Q: What are we starting from, and how does it sit?

The target, a TetR family transcriptional regulator from Acetobacterium: MAKWEKKEKRIDDIVNAAVEIFLEKGFEGASMAAIAEKAQISKGGLYHHFSSKDEILYYANEKLNEPIYEYVRLASENSDPAAGIRWYIKSYISYWLEHQKELTFFFLSMIKALSSPEIWKSYEEYYHQMINFIEKLFEKGVRSGQFREHNTRASAVTLMSALDGVLSYLVMSDGTSLDAILADFEDRFINTVLIEKN

The starting minibinder, 85 residues long: MKLDFLNADDLKALIERIRKELDYVEDLLDDDDDDDDIAIAHLAYIGMFFFLYYIAKKDSGDDDDDDDEIIDELFDRFLSLVRRI

In silico complex, binder last:
Amino acid sequence: MAKWEKKEKRIDDIVNAAVEIFLEKGFEGASMAAIAEKAQISKGGLYHHFSSKDEILYYANEKLNEPIYEYVRLASENSDPAAGIRWYIKSYISYWLEHQKELTFFFLSMIKALSSPEIWKSYEEYYHQMINFIEKLFEKGVRSGQFREHNTRASAVTLMSALDGVLSYLVMSDGTSLDAILADFEDRFINTVLIEKN
Amino acid sequence: MKLDFLNADDLKALIERIRKELDYVEDLLDDDDDDDDIAIAHLAYIGMFFFLYYIAKKDSGDDDDDDDEIIDELFDRFLSLVRRI
Repeated sequence: MAKWEKKEKRIDDIVNAAVEIFLEKGFEGASMAAIAEKAQISKGGLYHHFSSKDEILYYANEKLNEPIYEYVRLASENSDPAAGIRWYIKSYISYWLEHQKELTFFFLSMIKALSSPEIWKSYEEYYHQMINFIEKLFEKGVRSGQFREHNTRASAVTLMSALDGVLSYLVMSDGTSLDAILADFEDRFINTVLIEKN
Repeated sequence: MKLDFLNADDLKALIERIRKELDYVEDLLDDDDDDDDIAIAHLAYIGMFFFLYYIAKKDSGDDDDDDDEIIDELFDRFLSLVRRI
């Protein structure tokens, strides 16, 4: 096993410890020393990888979003664009419902980043990249003749915002059924743009 | 028991971001040649920020009535921009 693989496992252990500390003590109550203790490494060892808890916060959220990047890639490989988008919507919601603590961490981290322009720029880059990927899913439907011409950028931004909004609501309340939500997304984002065959 | 993840400065930053996004949308809508589809997309994005304010307020334990008055004014402004679409 290469040295690089052991380093990546060390970083994953630091990130997992940091997420637990942030959720237990809050961001303000968390310290580099507490994170190092939880990760079972020295404070100097922690500083070798990360210069601040802000940097750890950003990196932890990047790691949590890795499956979402994979979902959009798999959706883009679907030969049926509507089915690809439908699958992405379900996969996105299902993933975060199974990882609700991590989702709460993601939302609170995004709000925290608003007070840090450098870190917020990284969140903007993430959203810009994701919006571009989702727009291409809708564009594929238009090019294939499955979808009528429409503002595919607006569809992408609106879908991404609606997904996060619904998740924040589902985490905060004992809620509407998942099936009802998925049916509404189908109607609003797919059925409105589908070209009927008859 | 609060998580104490956020503080009062974080809530103020969120409020200022909502204001900034509303300013941007208003500028887009005031320019008749601008792309209304971009404005529509940003209005949806701003809607998400209002949900995040709710989450942030519940988490922080901030009970400042001034923040609530500001957010109400911003929400009224948001609705007025939506009606222009």

A: The model finds no reliable placement for it on the target. All structures and outcomes here are computed predictions, untested by experiment.

Q: What does F49M+L52Y do, in the binder's second helix?

A: Neither old residue has a dependable contact. The candidate is inferior by the score and still has no settled position, so contacts cannot explain why.

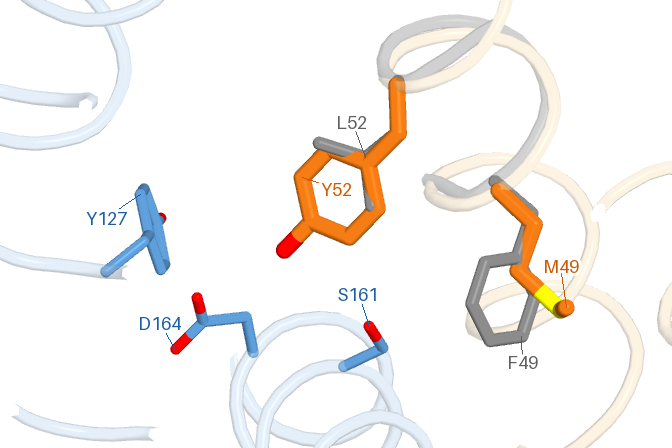
F49M+L52Y near target Y127, S161 and D164, with old side chains gray, new ones orange and target residues blue. The close-ups each come from a single predicted structure, whose polar contacts are dashed; the text counts only contacts that most of the models share.

Q: And F51G, in the same helix?

A: F51 has no defined partner either. Predicted affinity is far higher, and this becomes the parent sequence. The binder now docks, with G51 just grazing target S168 and Y169. The ring probably kept the helix from approaching closely.

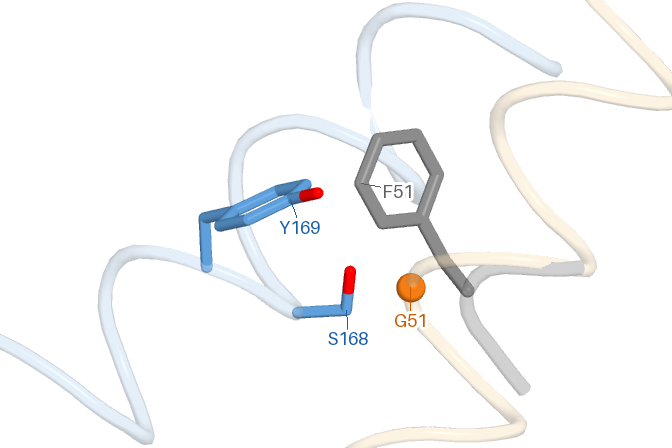
F51G beside target S168 and Y169.

Q: What about M48N, a turn earlier?

A: M48 lies against target D164 and G165. The candidate is predicted to bind more weakly. N48 keeps only D164, and although the binder's N-terminus gains contacts, its F5, D37 and A44 lose some. A short polar side chain may cover this surface poorly.

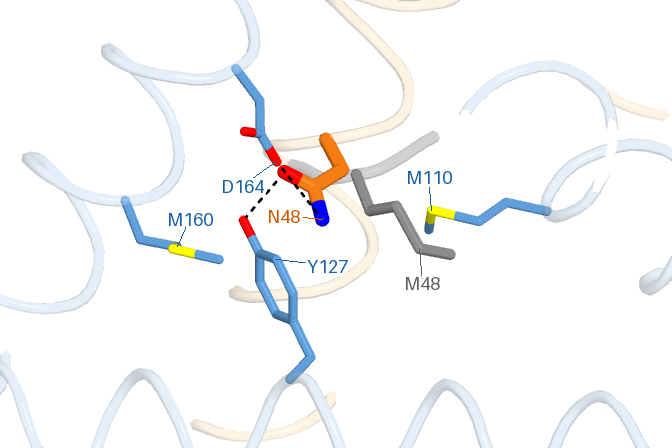
M48N with target M110, Y127, M160 and D164.

Q: How does L14M+L52M fare?

A: L14, in the first helix, meets target I111 and L114, while L52 meets F107, M110 and I111. The pair is computed to be very unfavorable, and the docking becomes uncertain. Flexible methionines may fit this hydrophobic patch less snugly, though either could be responsible.

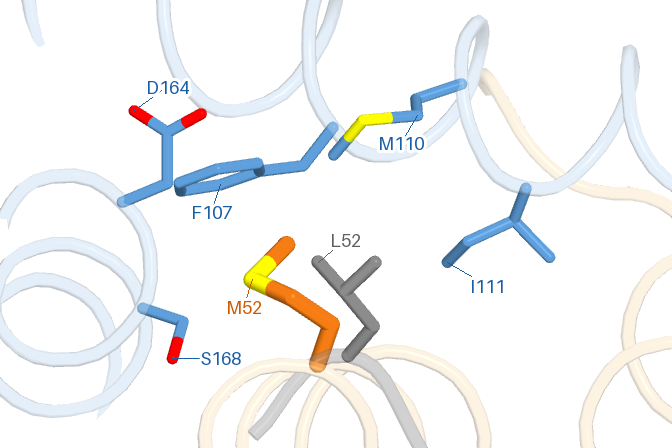
L52M among target F107, M110, I111, D164 and S168.

Q: And A44L, in the second helix?

A: A44 rests on target T158. Predicted affinity is lower. L44 still touches T158, and binder M48 gains target M110, so the contacts leave the decline unexplained.

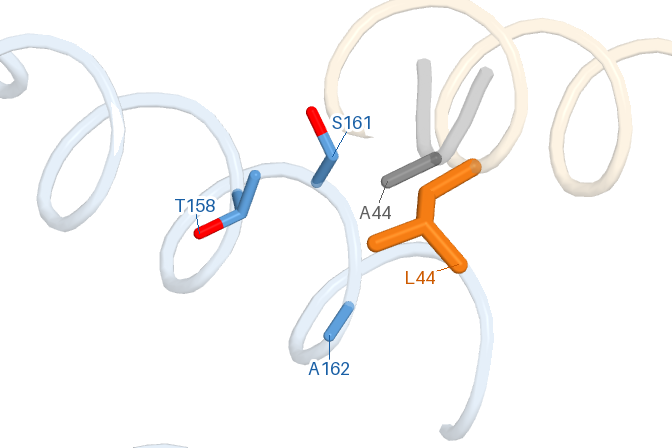
A44L near target T158, S161 and A162.

Q: What happens with D9S+I55Y?

A: D9, in the first helix, brushes target S115; I55, in the second, sits against F107, L108, S168 and M172. By the score, the candidate is inferior. S9 still brushes S115, while Y55 keeps F107, hydrogen-bonds to T104 and reaches V171, but leaves the other partners. That trade may be the cost, though neither substitution is isolated.

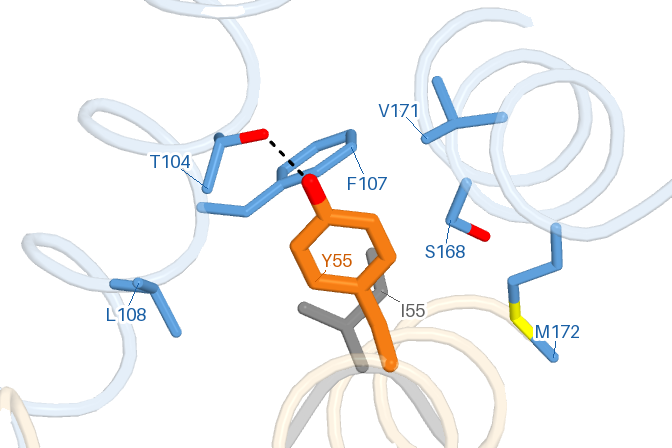
I55Y with target T104, F107, L108, S168, V171 and M172.

Q: What about R17K+M48F?

A: R17, in the first helix, touches target L114 and W120, and M48 touches D164 and G165. This candidate is predicted to bind more tightly and becomes the parent sequence. K17 loses W120, while F48 adds F107 and M110 to the old contacts. The ring's wider hydrophobic reach is a plausible cause, but the two changes arrive together.

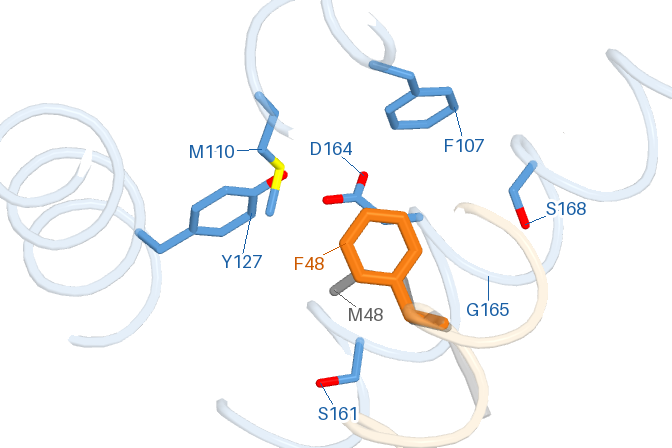
M48F amid target F107, M110, Y127, S161, D164, G165 and S168.

Q: And D10E+L14Y, both in the first helix?

A: D10 forms a salt bridge with target K112 and a hydrogen bond to S115; L14 contacts I111 and L114. Predicted affinity is much lower. E10 keeps the bridge but loses the hydrogen bond, and Y14 retains leucine's partners. Binder L3 gains a backbone hydrogen bond, but L6 and A13 lose contacts, suggesting that the larger side chains displace this segment.

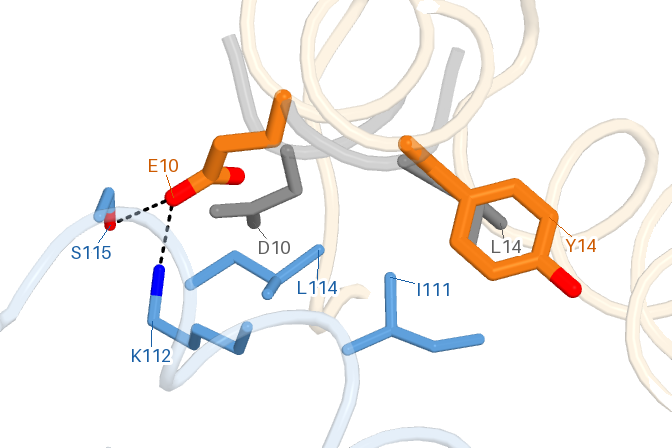
D10E+L14Y facing target I111, K112, L114 and S115.

Q: How does A41M+I55T fare?

A: In the second helix, A41 touches target A154 and V157, and I55 now touches F107, L108, S168 and V171. The result is far inferior by the score. M41 keeps the same partners, T55 retains only F107, and contacts shuffle elsewhere. Smaller, more polar threonine may underfill its site, though M41 could contribute.

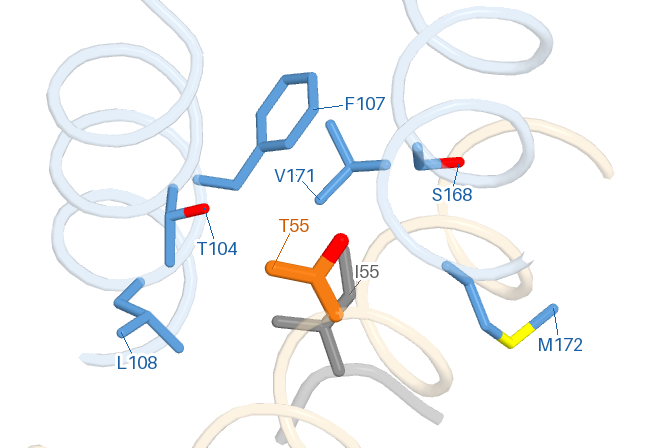
I55T with target T104, F107, L108, S168, V171 and M172.

Q: What does A41Y+F48D do?

A: A41 lies by target A154 and V157, and F48 spans F107, M110, D164 and G165. These substitutions are computed to be strongly unfavorable. The binder shifts: Y41 moves to H128 and I131, D48 hydrogen-bonds to Y127 but sits near the negative D164, and the first helix loses contacts. Charge repulsion and tyrosine's bulk could both matter.

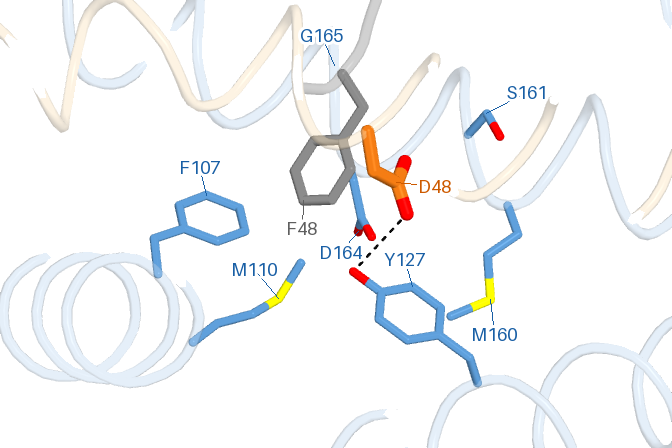
F48D near target F107, M110, Y127, M160, S161, D164 and G165.

Q: And D9P+L14E?

A: D9 skims target S115, and L14 leans on I111 and L114. The candidate is predicted to bind far more weakly, with no trustworthy docking. Proline can disturb a helix, and glutamate brings charge to a hydrophobic patch; either might suffice.

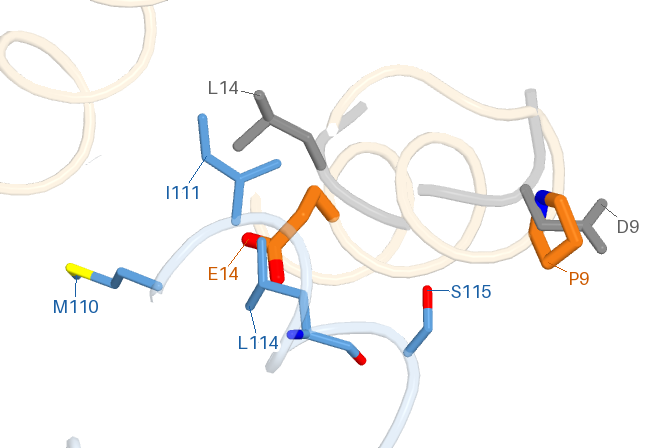
D9P+L14E beside target M110, I111, L114 and S115.

Q: What about D10K+G51A?

A: D10 pairs with target K112 and S115, while G51 lightly touches S168 and M172. Predicted affinity is much lower, and the placement becomes unreliable. Lysine presumably repels K112, and even a methyl group might crowd position 51, but the effects cannot be separated.

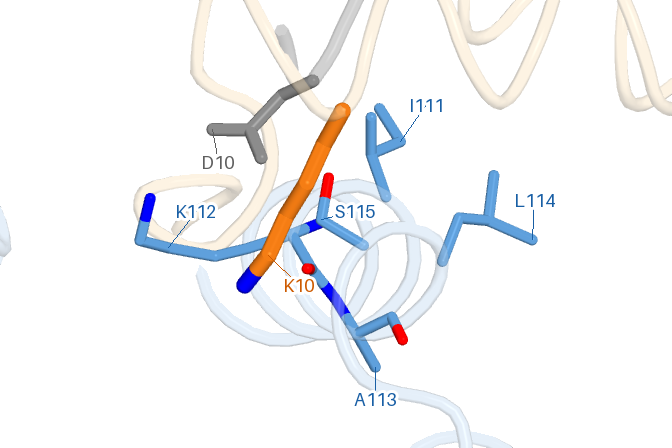
D10K by target I111, K112, A113, L114 and S115.

Q: What does L52M do alone?

A: In this parent sequence, L52 contacts target F107 and I111. The substitution is computed to be unfavorable. M52 keeps I111 but trades F107 for M110, suggesting that branched leucine fits better against the aromatic ring.

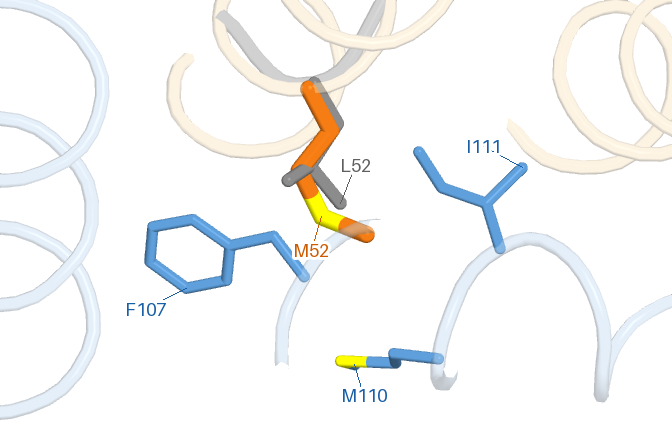
L52M with target F107, M110 and I111.

Q: And I40N, early in the second helix?

A: I40 only grazes target T158. Predicted affinity is essentially unchanged, and the parent sequence stays. N40 makes no lasting target contact, so that light touch probably matters little.

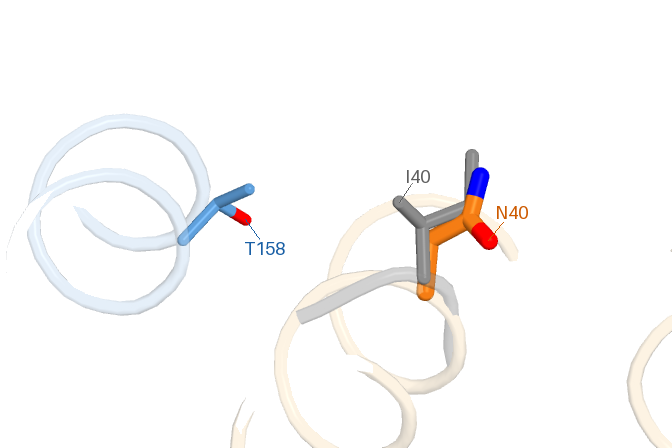
I40N near target T158.

Q: How does K17Y+G47D fare?

A: K17 touches target L114, while G47, in the second helix, has no consistent partner. The candidate is superior by the score and becomes the parent sequence. Y17 meets both L114 and W120, whereas D47 makes no stable target contact. Aromatic packing against tryptophan may explain the gain, though an indirect effect of D47 is possible.

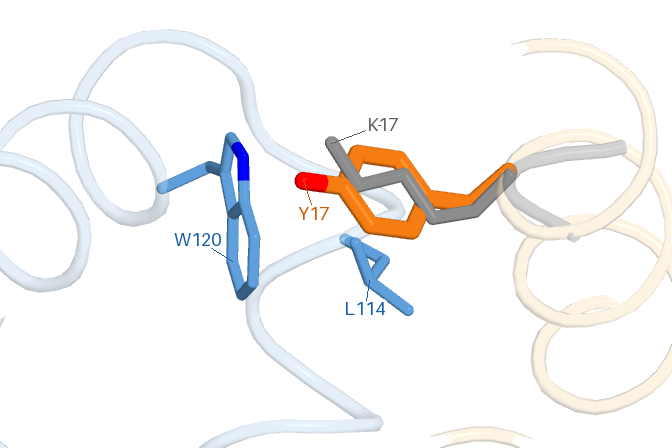
K17Y beside target L114 and W120.

Q: Which design is best overall?

A: That last candidate, which carries R17Y+G47D+M48F+F51G relative to the start. It is far superior by the score, with a confidently modelled interface.

Its sequence: MKLDFLNADDLKALIEYIRKELDYVEDLLDDDDDDDDIAIAHLAYIDFFFGLYYIAKKDSGDDDDDDDEIIDELFDRFLSLVRRI

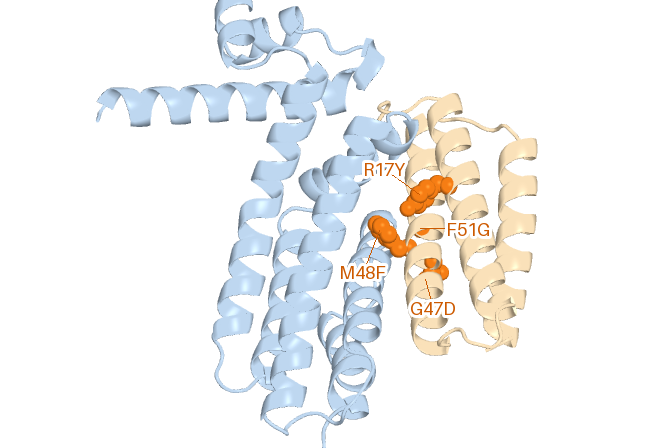
The final complex, with the target pale blue, the binder pale orange and side chains that differ from the start as orange spheres.

Q: So what does this target want from a binder?

A: The predictions favor hydrophobic cover for the target helix running from F107 to L114. Binder L14 and L52 meet I111, F48 bridges from F107 and M110 to D164 and G165, and I55 links F107 to M172. Aromatic Y17 and F49 reach W120. In the binder's opening loop, F5 and L6 add nonpolar contacts, and F5 makes a backbone hydrogen bond with target F27. At the edge, a short acidic residue at position 10 suits target K112 and S115.

They also favor small residues along the second helix: glycine at 51 above all, alanine at 44 and probably at 41. Position 40 tolerates a polar substitution.

They disfavor a ring at 51, leucine at 44, asparagine at 48 and methionine at 52. On the less certain evidence of paired substitutions, they also argue against a negative charge facing target D164, a positive one facing K112, and replacing binder L14 or I55.